The starting design was an antibody Fv against a bacterial TOBE domain protein. In the model, its CDR-H3 lay along a target β-strand, with other heavy- and light-chain loops on either side. All structures and binding outcomes described here were computed, not measured.

Target sequence: MKLSARNILAGKVTAVETGNVTTHVKIDIGGTVVTASITNEAAADLALKVGDEACAIIKASDVIVGKN

Starting design: VH: QVQLVQSGAEVKKPGASVKVSCKASGYTFTNAFIHWVRQAPGQGLEWMGYIRPATGETKYAQNFQDRVTMTRDTSISTAYMELSRLRSDDTAVYYCARTPINFMGYEEVYWGQGTTVTVSS VL: DIVMSQSPSSLSASVGDRVTITCKSSQSLLLKEVGLNWLAWYQQKPGKSPKLLIYWASILKSGVPDRFSGSGSGTDFTLTISSLQPEDFATYYCQQYFFPLTFGQGTKLEIK

Backbone model:
């Protein structure tokens, strides 16, 4: 298989908050919310709106595992 | 080892309702979607809707919006589909199917054995 | 909703033949951020549940014979069986799986 190690998490957009340079997007992935920070251009290109079905795409190597 | 076991065959008259169950095992029930898909005799697969067991949120196909209710009981890892105001063209095999929330693992899709519902006068 | 169209609706073939089945979607299935397509292929035999063959358009599910292959991107996809075996006579469905799920109408592959 030639896929890079990734997580593609199904969700629904609950907030789109446009700042000066970046847009903060909140995605509910099954009762937990993931926050993304993307460029304003990327947000516009995706035409993101609250209620949209979307994915949080996260590199596996960027996930930090903590345990006490 | 993931398994979806559905309730047994049903025979109904037009105008009645049917409720099909789908009991899940071998994975964390709330960490997935449960879809309902039906197949009339000699026909293709028709998606009816899904439920998110973690939240209870549903989405129904337009054709079923006013007749279908999908629910779940997380304490017994069971999903339900109820179809009301049955007609003879609702005669079909009804499947539940599990899909992962993390789509990288989409190969982890699992289907129930199907439940035959016959609607006849 | 994304409409999935398969061609042909039915097909007669002999053991050993090479078979292709096409699937077209009404919208692009390309997830451009990762270069993957939201497409699966299923095999279904009478009285049985659908069996996943291929996901992400071209990735073979573990345990599926390598005579099965998937190709295509965007809106046009192909399932190929390079040399038919007796157990391959079934109905095949393409399916997109970025909400809601929708299926092609199926292609019935029969013994000639």
């Amino acid at each position: 298989m030639k896929l890079s190690a990734r997580n593609i998490l199904a969700g629904k957009v609950t907030a789109v908050e446009t700042g000066n340079v970046t847009t903060h997007v909140k995605i509910d992935i099954g009762g937990t919310v993931v926050t993304a920070s993307i460029t304003n251009e990327a947000a516009a290109d995706l035409a993101l709106k609250v209620g949209d079905e979307a994915c949080a795409i996260i590199k596996a190597s960027d996930v930090i595992v903590g345990k006490n | 080892q993931v398994q979806l076991v559905q309730s047994g065959a049903e025979v109904k008259k037009p105008g009645a309702s049917v409720k099909v169950s789908c009991k899940a095992s071998g994975y964390t029930f709330t960490n997935a979607f449960i879809h309902w898909v039906r197949q009339a005799p000699g026909q293709g697969l028709e998606w009816m809707g899904y439920i998110r067991p973690a939240t209870g949120e549903t989405k129904y196909a337009q054709n079923f919006q006013d007749r279908v209710t999908m629910t779940r009981d997380t304490s017994i890892s069971t999903a339900y589909m109820e179809l009301s105001r049955l007609r003879s063209d609702d005669t079909a095999v009804y499947y539940c199917a599990r899909t992962p929330i993390n789509f990288m693992g989409y190969e982890e899709v699992y289907w129930g054995q199907g439940t035959t519902v016959t609607v006849s006068s | 909703d994304i409409v999935m169209s398969q061609s042909p609706s039915s097909l007669s073939a002999s053991v050993g033949d090479r078979v292709t089945i096409t699937c077209k979607s009404s919208q692009s299935l390309l997830l451009k951020e990762v270069g993957l397509n939201w497409l699966a292929w299923y095999q279904q035999k009478p009285g049985k549940s659908p069996k996943l063959l291929i996901y992400w358009a071209s990735i073979l599910k573990s345990g599926v014979p390598d005579r099965f292959s998937g190709s295509g991107s965007g809106t046009d996809f192909t399932l190929t069986i390079s040399s038919l075996q007796p157990e391959d006579f079934a109905t095949y469905y393409c399916q997109q799986y970025f909400f809601p799920l929708t299926f092609g109408q199926g292609t019935k592959l029969e013994i000639k």

Binder residues carry the prefix H: (heavy) or L: (light), and target residues have none. Numbering is sequential along each chain.

H:Ile101 and H:Phe103 made backbone-to-backbone hydrogen bonds with Ala10 and Ile8, while H:Asn102 hydrogen-bonded to Asn7 and the Ile8 backbone. CDR-H2 rested on Gly30 and formed salt bridges with Lys12 and Glu53. The light chain covered a largely nonpolar surface that included Leu3, Ile8, Cys55 and Ile57. This design was the first reference, the running best against which mutations were compared.

## Round 1

With H:T55K + H:N102H + L:F99Y, computed binding went down sharply. Originally, H:Thr55 touched Gly30, H:Asn102 bonded to the strand, and L:Phe99 lay against Ala10 and Glu53. The variant could not be placed reliably on the target, so contacts could not show which larger side chain was responsible.

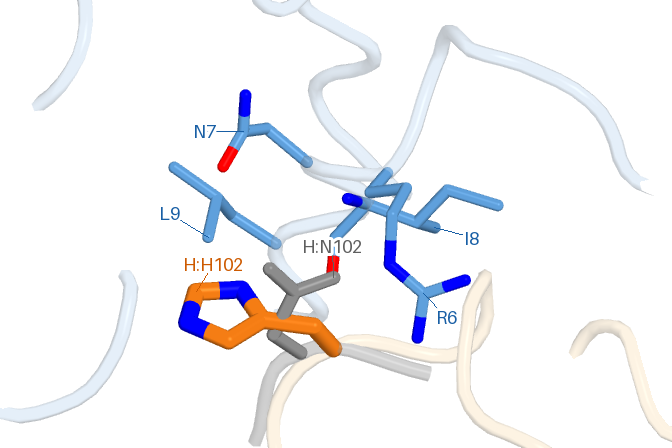
H:N102H beside Arg6, Asn7, Ile8 and Leu9, with the old side chain gray, the new one orange and target residues blue. These views use one predicted model apiece and draw its polar contacts as dashes; the text counts only contacts that most of the models share.

## Round 2

H:R52W + L:F98W was predicted to be neutral. In CDR-H2, the hydrogen bond from H:Arg52 to the Ala10 backbone gave way to tryptophan packing against Gly11, Ile29 and Gly30. In CDR-L3, L:Trp98 covered Glu53, Ala54 and Cys55, as phenylalanine had.

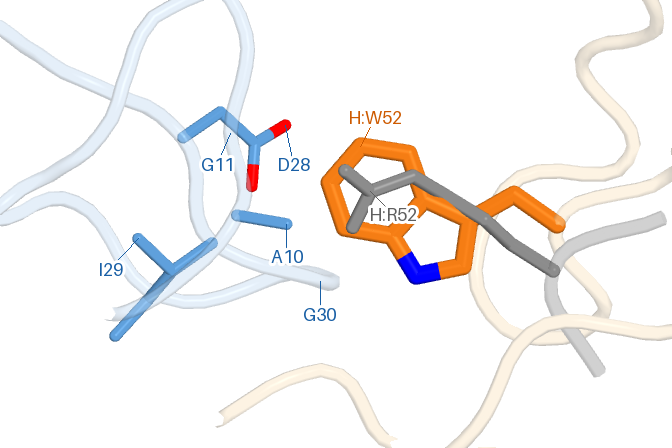
H:R52W with Ala10, Gly11, Ile29 and Gly30.

## Round 3

H:R52W alone left computed binding essentially unchanged. The Ala10 hydrogen bond again disappeared, and the indole spread over Gly11, Lys12 and Asp28 through Gly30. The added packing may have roughly repaid the lost bond. The starting design remained the reference.

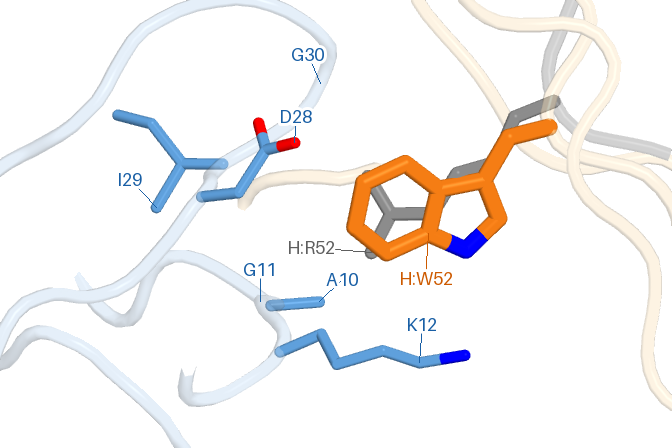
H:R52W with Ala10 through Lys12 and Asp28 through Gly30.

## Round 4

Computed binding went up with H:E57D + H:M104A + L:I59N, which became the reference. In CDR-H3, H:Met104 had pressed against Leu3, Arg6, Asn7 and Ile8, a patch that alanine only grazed. In CDR-L2, L:Asn59 replaced isoleucine's packing on Met1 and Leu3 with a hydrogen bond to the Met1 backbone. In CDR-H2, the shorter H:Asp57 lost the Lys12 salt bridge and sat near the like-charged Asp28.

These changes, mostly losses, did not readily explain the gain. Alanine may have relieved crowding beside the strand, but it was not tested alone.

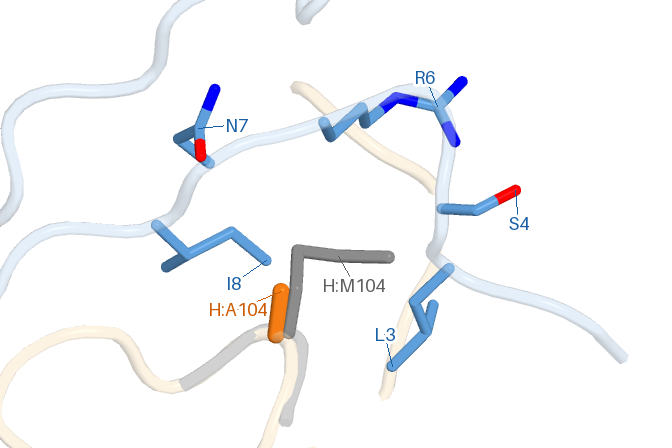
H:M104A with Leu3, Arg6, Asn7 and Ile8.

## Round 5

The CDR-L1 pair L:L31M + L:V34D was predicted to be deleterious. Methionine kept leucine's contact with Ile57. L:Asp34 made a backbone hydrogen bond with Arg6 but gave up valine's packing against Arg6 and Ile57. Placing a carboxylate near this nonpolar edge may have been costly, although the two mutations were not separated.

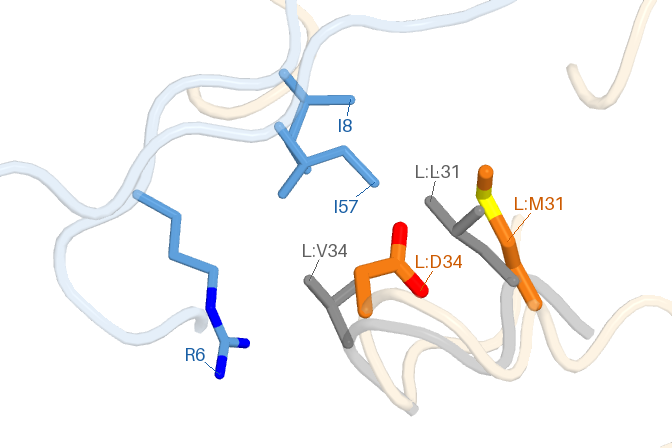
L:V34D and L:L31M with Arg6, Ile8 and Ile57.

## Round 6

H:I101V + L:F98W was predicted to be beneficial and was carried forward. H:Val101 preserved the backbone pairing with Ala10. L:Phe98 had no stable contact in the current reference, whereas the larger tryptophan reached Glu53, Ala54 and Cys55. H:Phe103 also regained a Cys55 contact lost in round 4.

Better coverage of that strand plausibly helped, and would fit the neutral result of round 2, when phenylalanine already reached it. A contribution from valine could not be excluded.

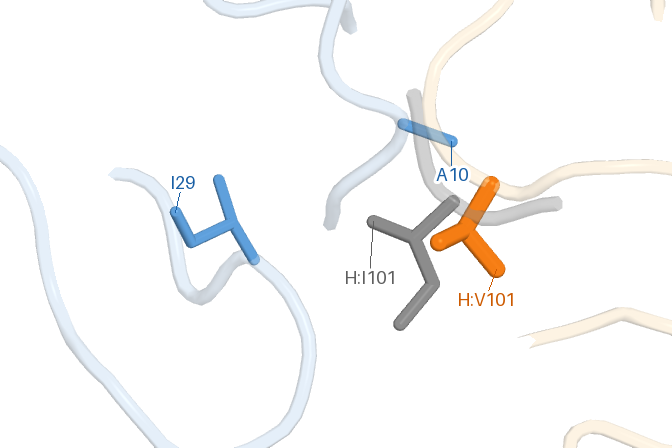
H:I101V with Ala10 and Ile29.

## Round 7

After H:N102G + H:A104Q in CDR-H3, computed binding went down steeply. Glycine lost asparagine's hydrogen bonds to Asn7 and the Ile8 backbone, along with most of its Leu9 packing. H:Gln104 contacted Leu3, Asn7 and Ile8 and made its own bond to the Ile8 backbone, yet this did not compensate. The missing asparagine, a more flexible loop and renewed bulk at H:104 could each have contributed.

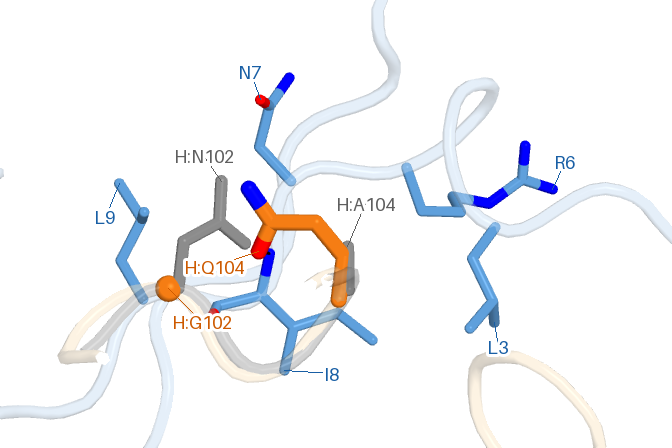
H:A104Q and H:N102G with Leu3, Asn7, Ile8 and Leu9.

## Round 8

With the single CDR-L3 mutation L:P100T, computed binding went up, giving a new reference. Neither proline nor threonine made lasting contact with the target. However, the neighboring L:Phe99 and H:Arg52 gained packing on Ala10, and H:Ala104 settled against Ile8. The effect was probably indirect, perhaps because removing proline's backbone constraint let the loops seat more closely.

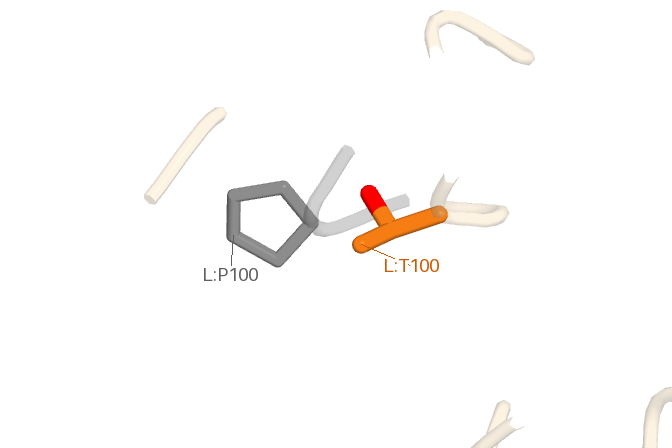
L:P100T, with no target residue near enough to be drawn.

## Round 9

The double reversion L:N59I + L:W98F made little difference to computed binding and was not kept. Isoleucine packed against Leu3, which asparagine had only brushed, while phenylalanine retained just marginal contact with Glu53 and Cys55. A gain at one site may have offset a loss at the other.

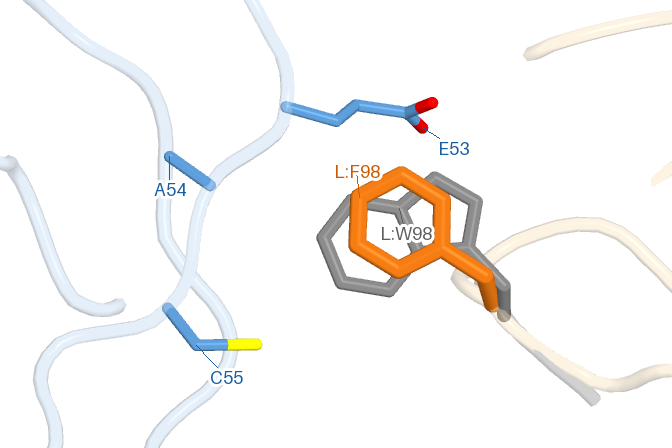
L:W98F with Glu53, Ala54 and Cys55.

## Round 10

H:Y50R + L:N59D was predicted to be neutral, and the reference stood. In CDR-H2, tyrosine's hydrogen bond to Glu53 became an arginine salt bridge, while L:Asp59 lost the faint Leu3 contact. Glu53 already had a charged partner in H:Lys59, so a second may have offered little.

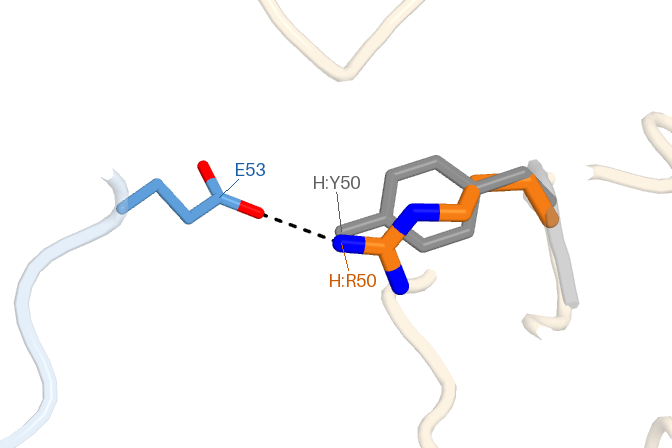
H:Y50R with Glu53.

## Round 11

Computed binding held level with L:L36V + L:S58Y, and neither was retained. In CDR-L1, L:Val36 touched Leu3 where leucine had touched Met1, and the framework residue L:Tyr55 lost its own Leu3 contact. Nonpolar packing thus seemed merely redistributed. L:58 in CDR-L2 did not engage the target as either serine or tyrosine.

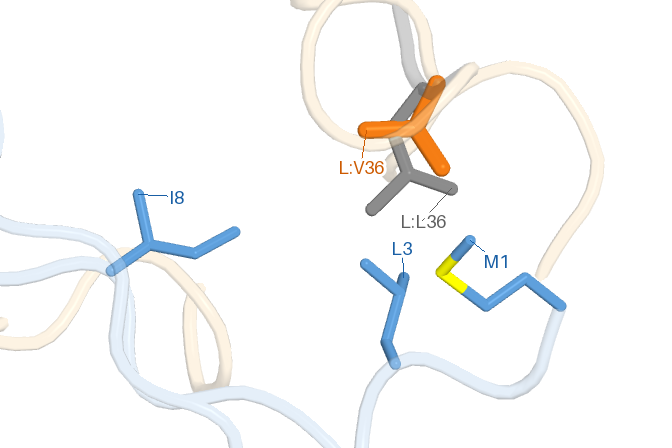
L:L36V with Met1, Leu3 and Ile8.

## Round 12

H:F103W + L:L31W + L:L36M was predicted to be deleterious. H:Trp103 kept phenylalanine's backbone bond and its packing on Ile8, Ala10 and Cys55. L:Trp31 added Cys55 to leucine's contacts with Ile8 and Ile57, and L:36 shifted from Met1 to Leu3. Meanwhile, H:Arg52, H:Ala104 and L:Trp38 lost their packing on Ala10, Ile8 and Cys55, respectively. The larger rings may have displaced neighbors from an already filled patch.

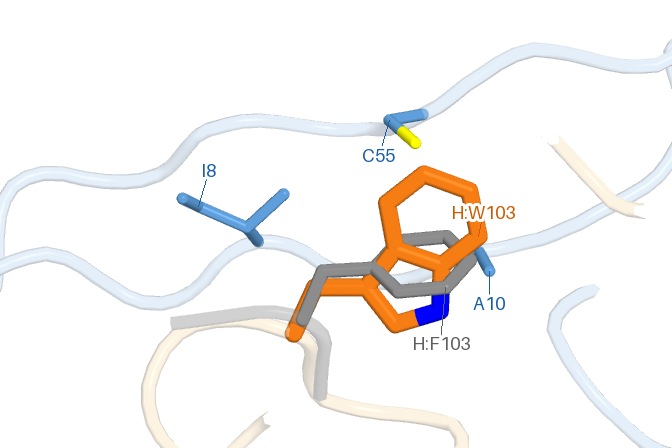
H:F103W with Ile8, Ala10 and Cys55.

## Round 13

With H:N102D + L:L31D + L:S58K, computed binding went down markedly. H:Asp102 still bonded to the Ile8 backbone but lost the bond to Asn7, possibly because a carboxylate lacks the amide's hydrogen-bond donor. L:Asp31 gave up nearly all of leucine's packing on Ile8 and Ile57, and L:Lys58 formed no stable contact. The cost of desolvating two new acidic groups was a plausible further burden.

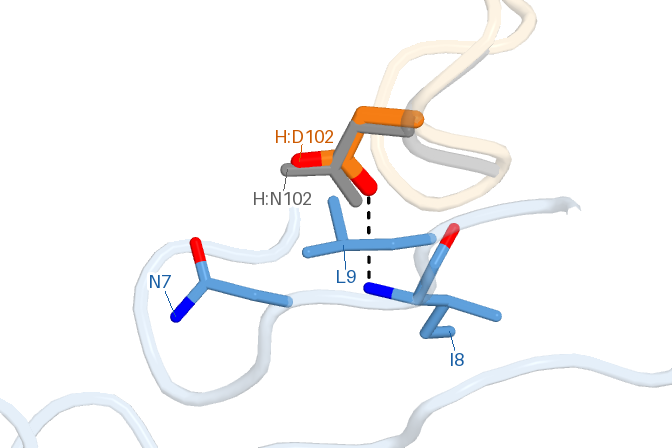
H:N102D with Asn7, Ile8 and Leu9.

## Round 14

L:W38F + L:W98I was predicted to be deleterious. L:Trp38 in CDR-L1 had rested on Cys55, and L:Trp98 on Glu53 through Cys55. Neither smaller replacement held a contact, which probably left that strand poorly covered.

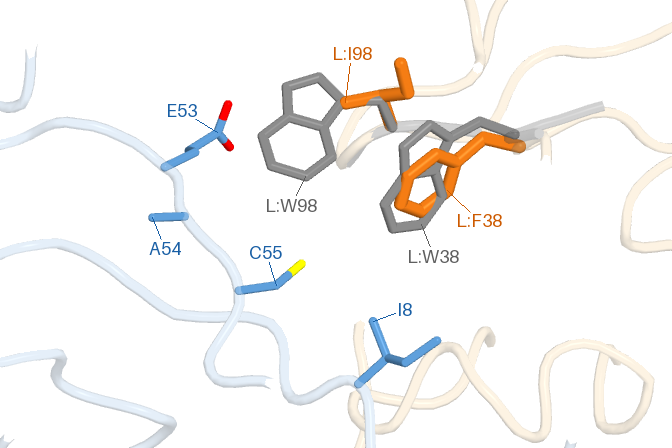
L:W98I and L:W38F with Ile8, Glu53, Ala54 and Cys55.

## Round 15

H:R52V + H:A104I + L:N59M was predicted to be strongly deleterious. Valine could not replace arginine's hydrogen bonds to the Ala10 and Ile29 backbones and, unlike tryptophan earlier, offered no packing in exchange. H:Thr55 also left Gly30. H:Ile104 and L:Met59 both gained packing on Leu3 without rescuing the variant. A loosened CDR-H2, crowding at H:104, or both could account for the decline.

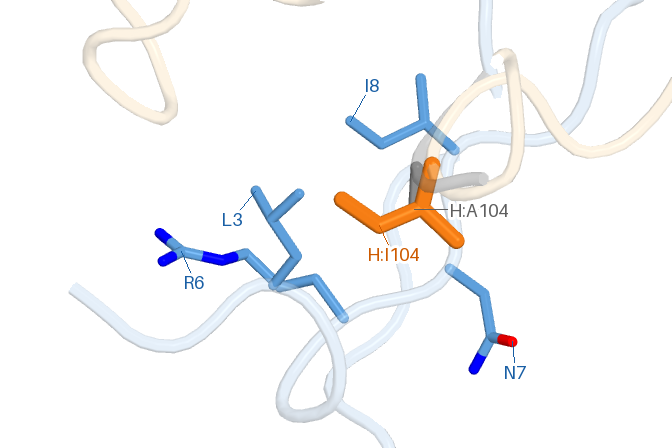
H:A104I with Leu3, Arg6, Asn7 and Ile8.

## Round 16

Computed binding stayed about the same with L:W38F + L:W98Y, which was not adopted. L:Phe38 only skimmed Cys55, and L:Tyr98 traded tryptophan's packing for a hydrogen bond to the Glu53 backbone. This variant differed from that of round 14 only at L:98, so tyrosine suited the site better than isoleucine, presumably because it could still reach the strand.

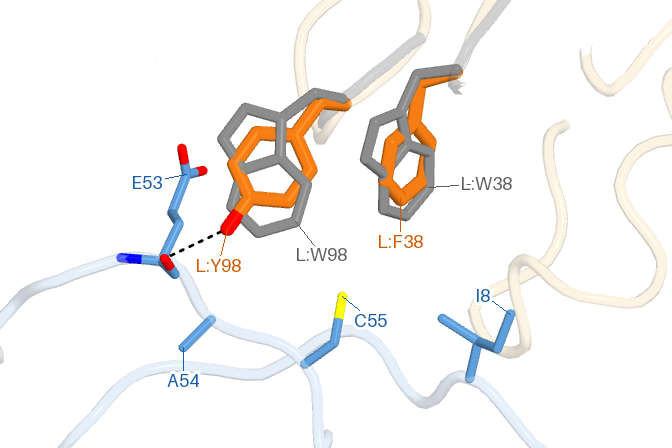
L:W98Y and L:W38F with Ile8, Glu53, Ala54 and Cys55.

## Round 17

With H:A32G in CDR-H1, computed binding went down. Neither residue engaged the target, but H:Arg52 lost its packing on Ala10, as did L:Trp98 on Glu53. The alanine may have supported the binding loops in a way that flexible glycine could not.

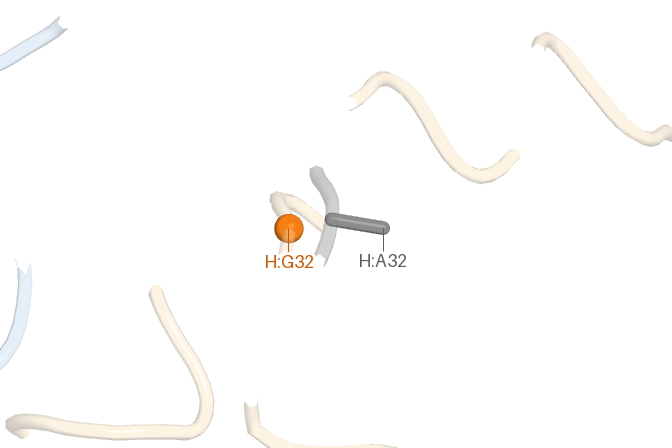
H:A32G, with no target residue within drawing range.

## The final design

The best design was the reference established in round 8, carrying H:E57D + H:I101V + H:M104A + L:I59N + L:F98W + L:P100T. Its predicted binding was far better than that of the starting design, and its interface was modelled with confidence. In this model, H:Asp57 did form a salt bridge with Lys12.

Final design: VH: QVQLVQSGAEVKKPGASVKVSCKASGYTFTNAFIHWVRQAPGQGLEWMGYIRPATGDTKYAQNFQDRVTMTRDTSISTAYMELSRLRSDDTAVYYCARTPVNFAGYEEVYWGQGTTVTVSS VL: DIVMSQSPSSLSASVGDRVTITCKSSQSLLLKEVGLNWLAWYQQKPGKSPKLLIYWASNLKSGVPDRFSGSGSGTDFTLTISSLQPEDFATYYCQQYWFTLTFGQGTKLEIK

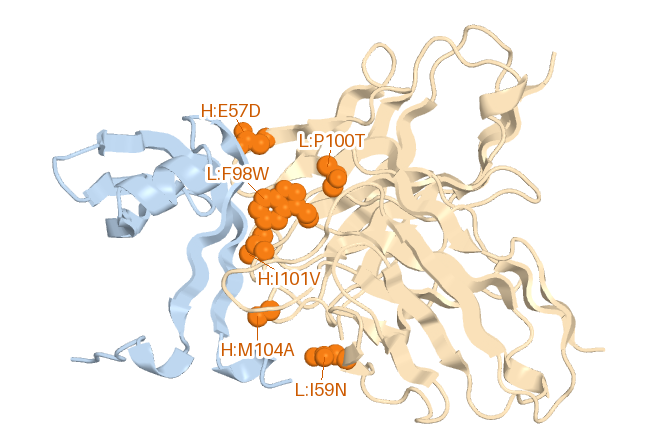
The final complex, with the target pale blue, the binder pale orange and side chains that differ from the start as orange spheres.

For this target, the predictions favored a CDR-H3 that paired with the Ile8–Ala10 strand through the backbones of H:101 and H:103. They favored a neutral amide at H:102, phenylalanine at H:103 and a small residue at H:104, although these preferences came from combined mutations. Around that core, they favored aliphatic side chains at L:31 and L:34 against Ile57, and a long aromatic at L:98 to reach Glu53–Cys55. At H:52, arginine and tryptophan both reached the target and served about equally. Away from direct contact, threonine was preferred to proline at L:100, and alanine to glycine at H:32.

The changes to avoid were those found in variants with weaker predicted binding: replacement of H:Asn102, acidic residues at L:31 or L:34, added bulk around Ile8, and short branched side chains at H:52 or L:98. An extra salt bridge to Glu53 or more packing on Leu3 brought no evident computed gain.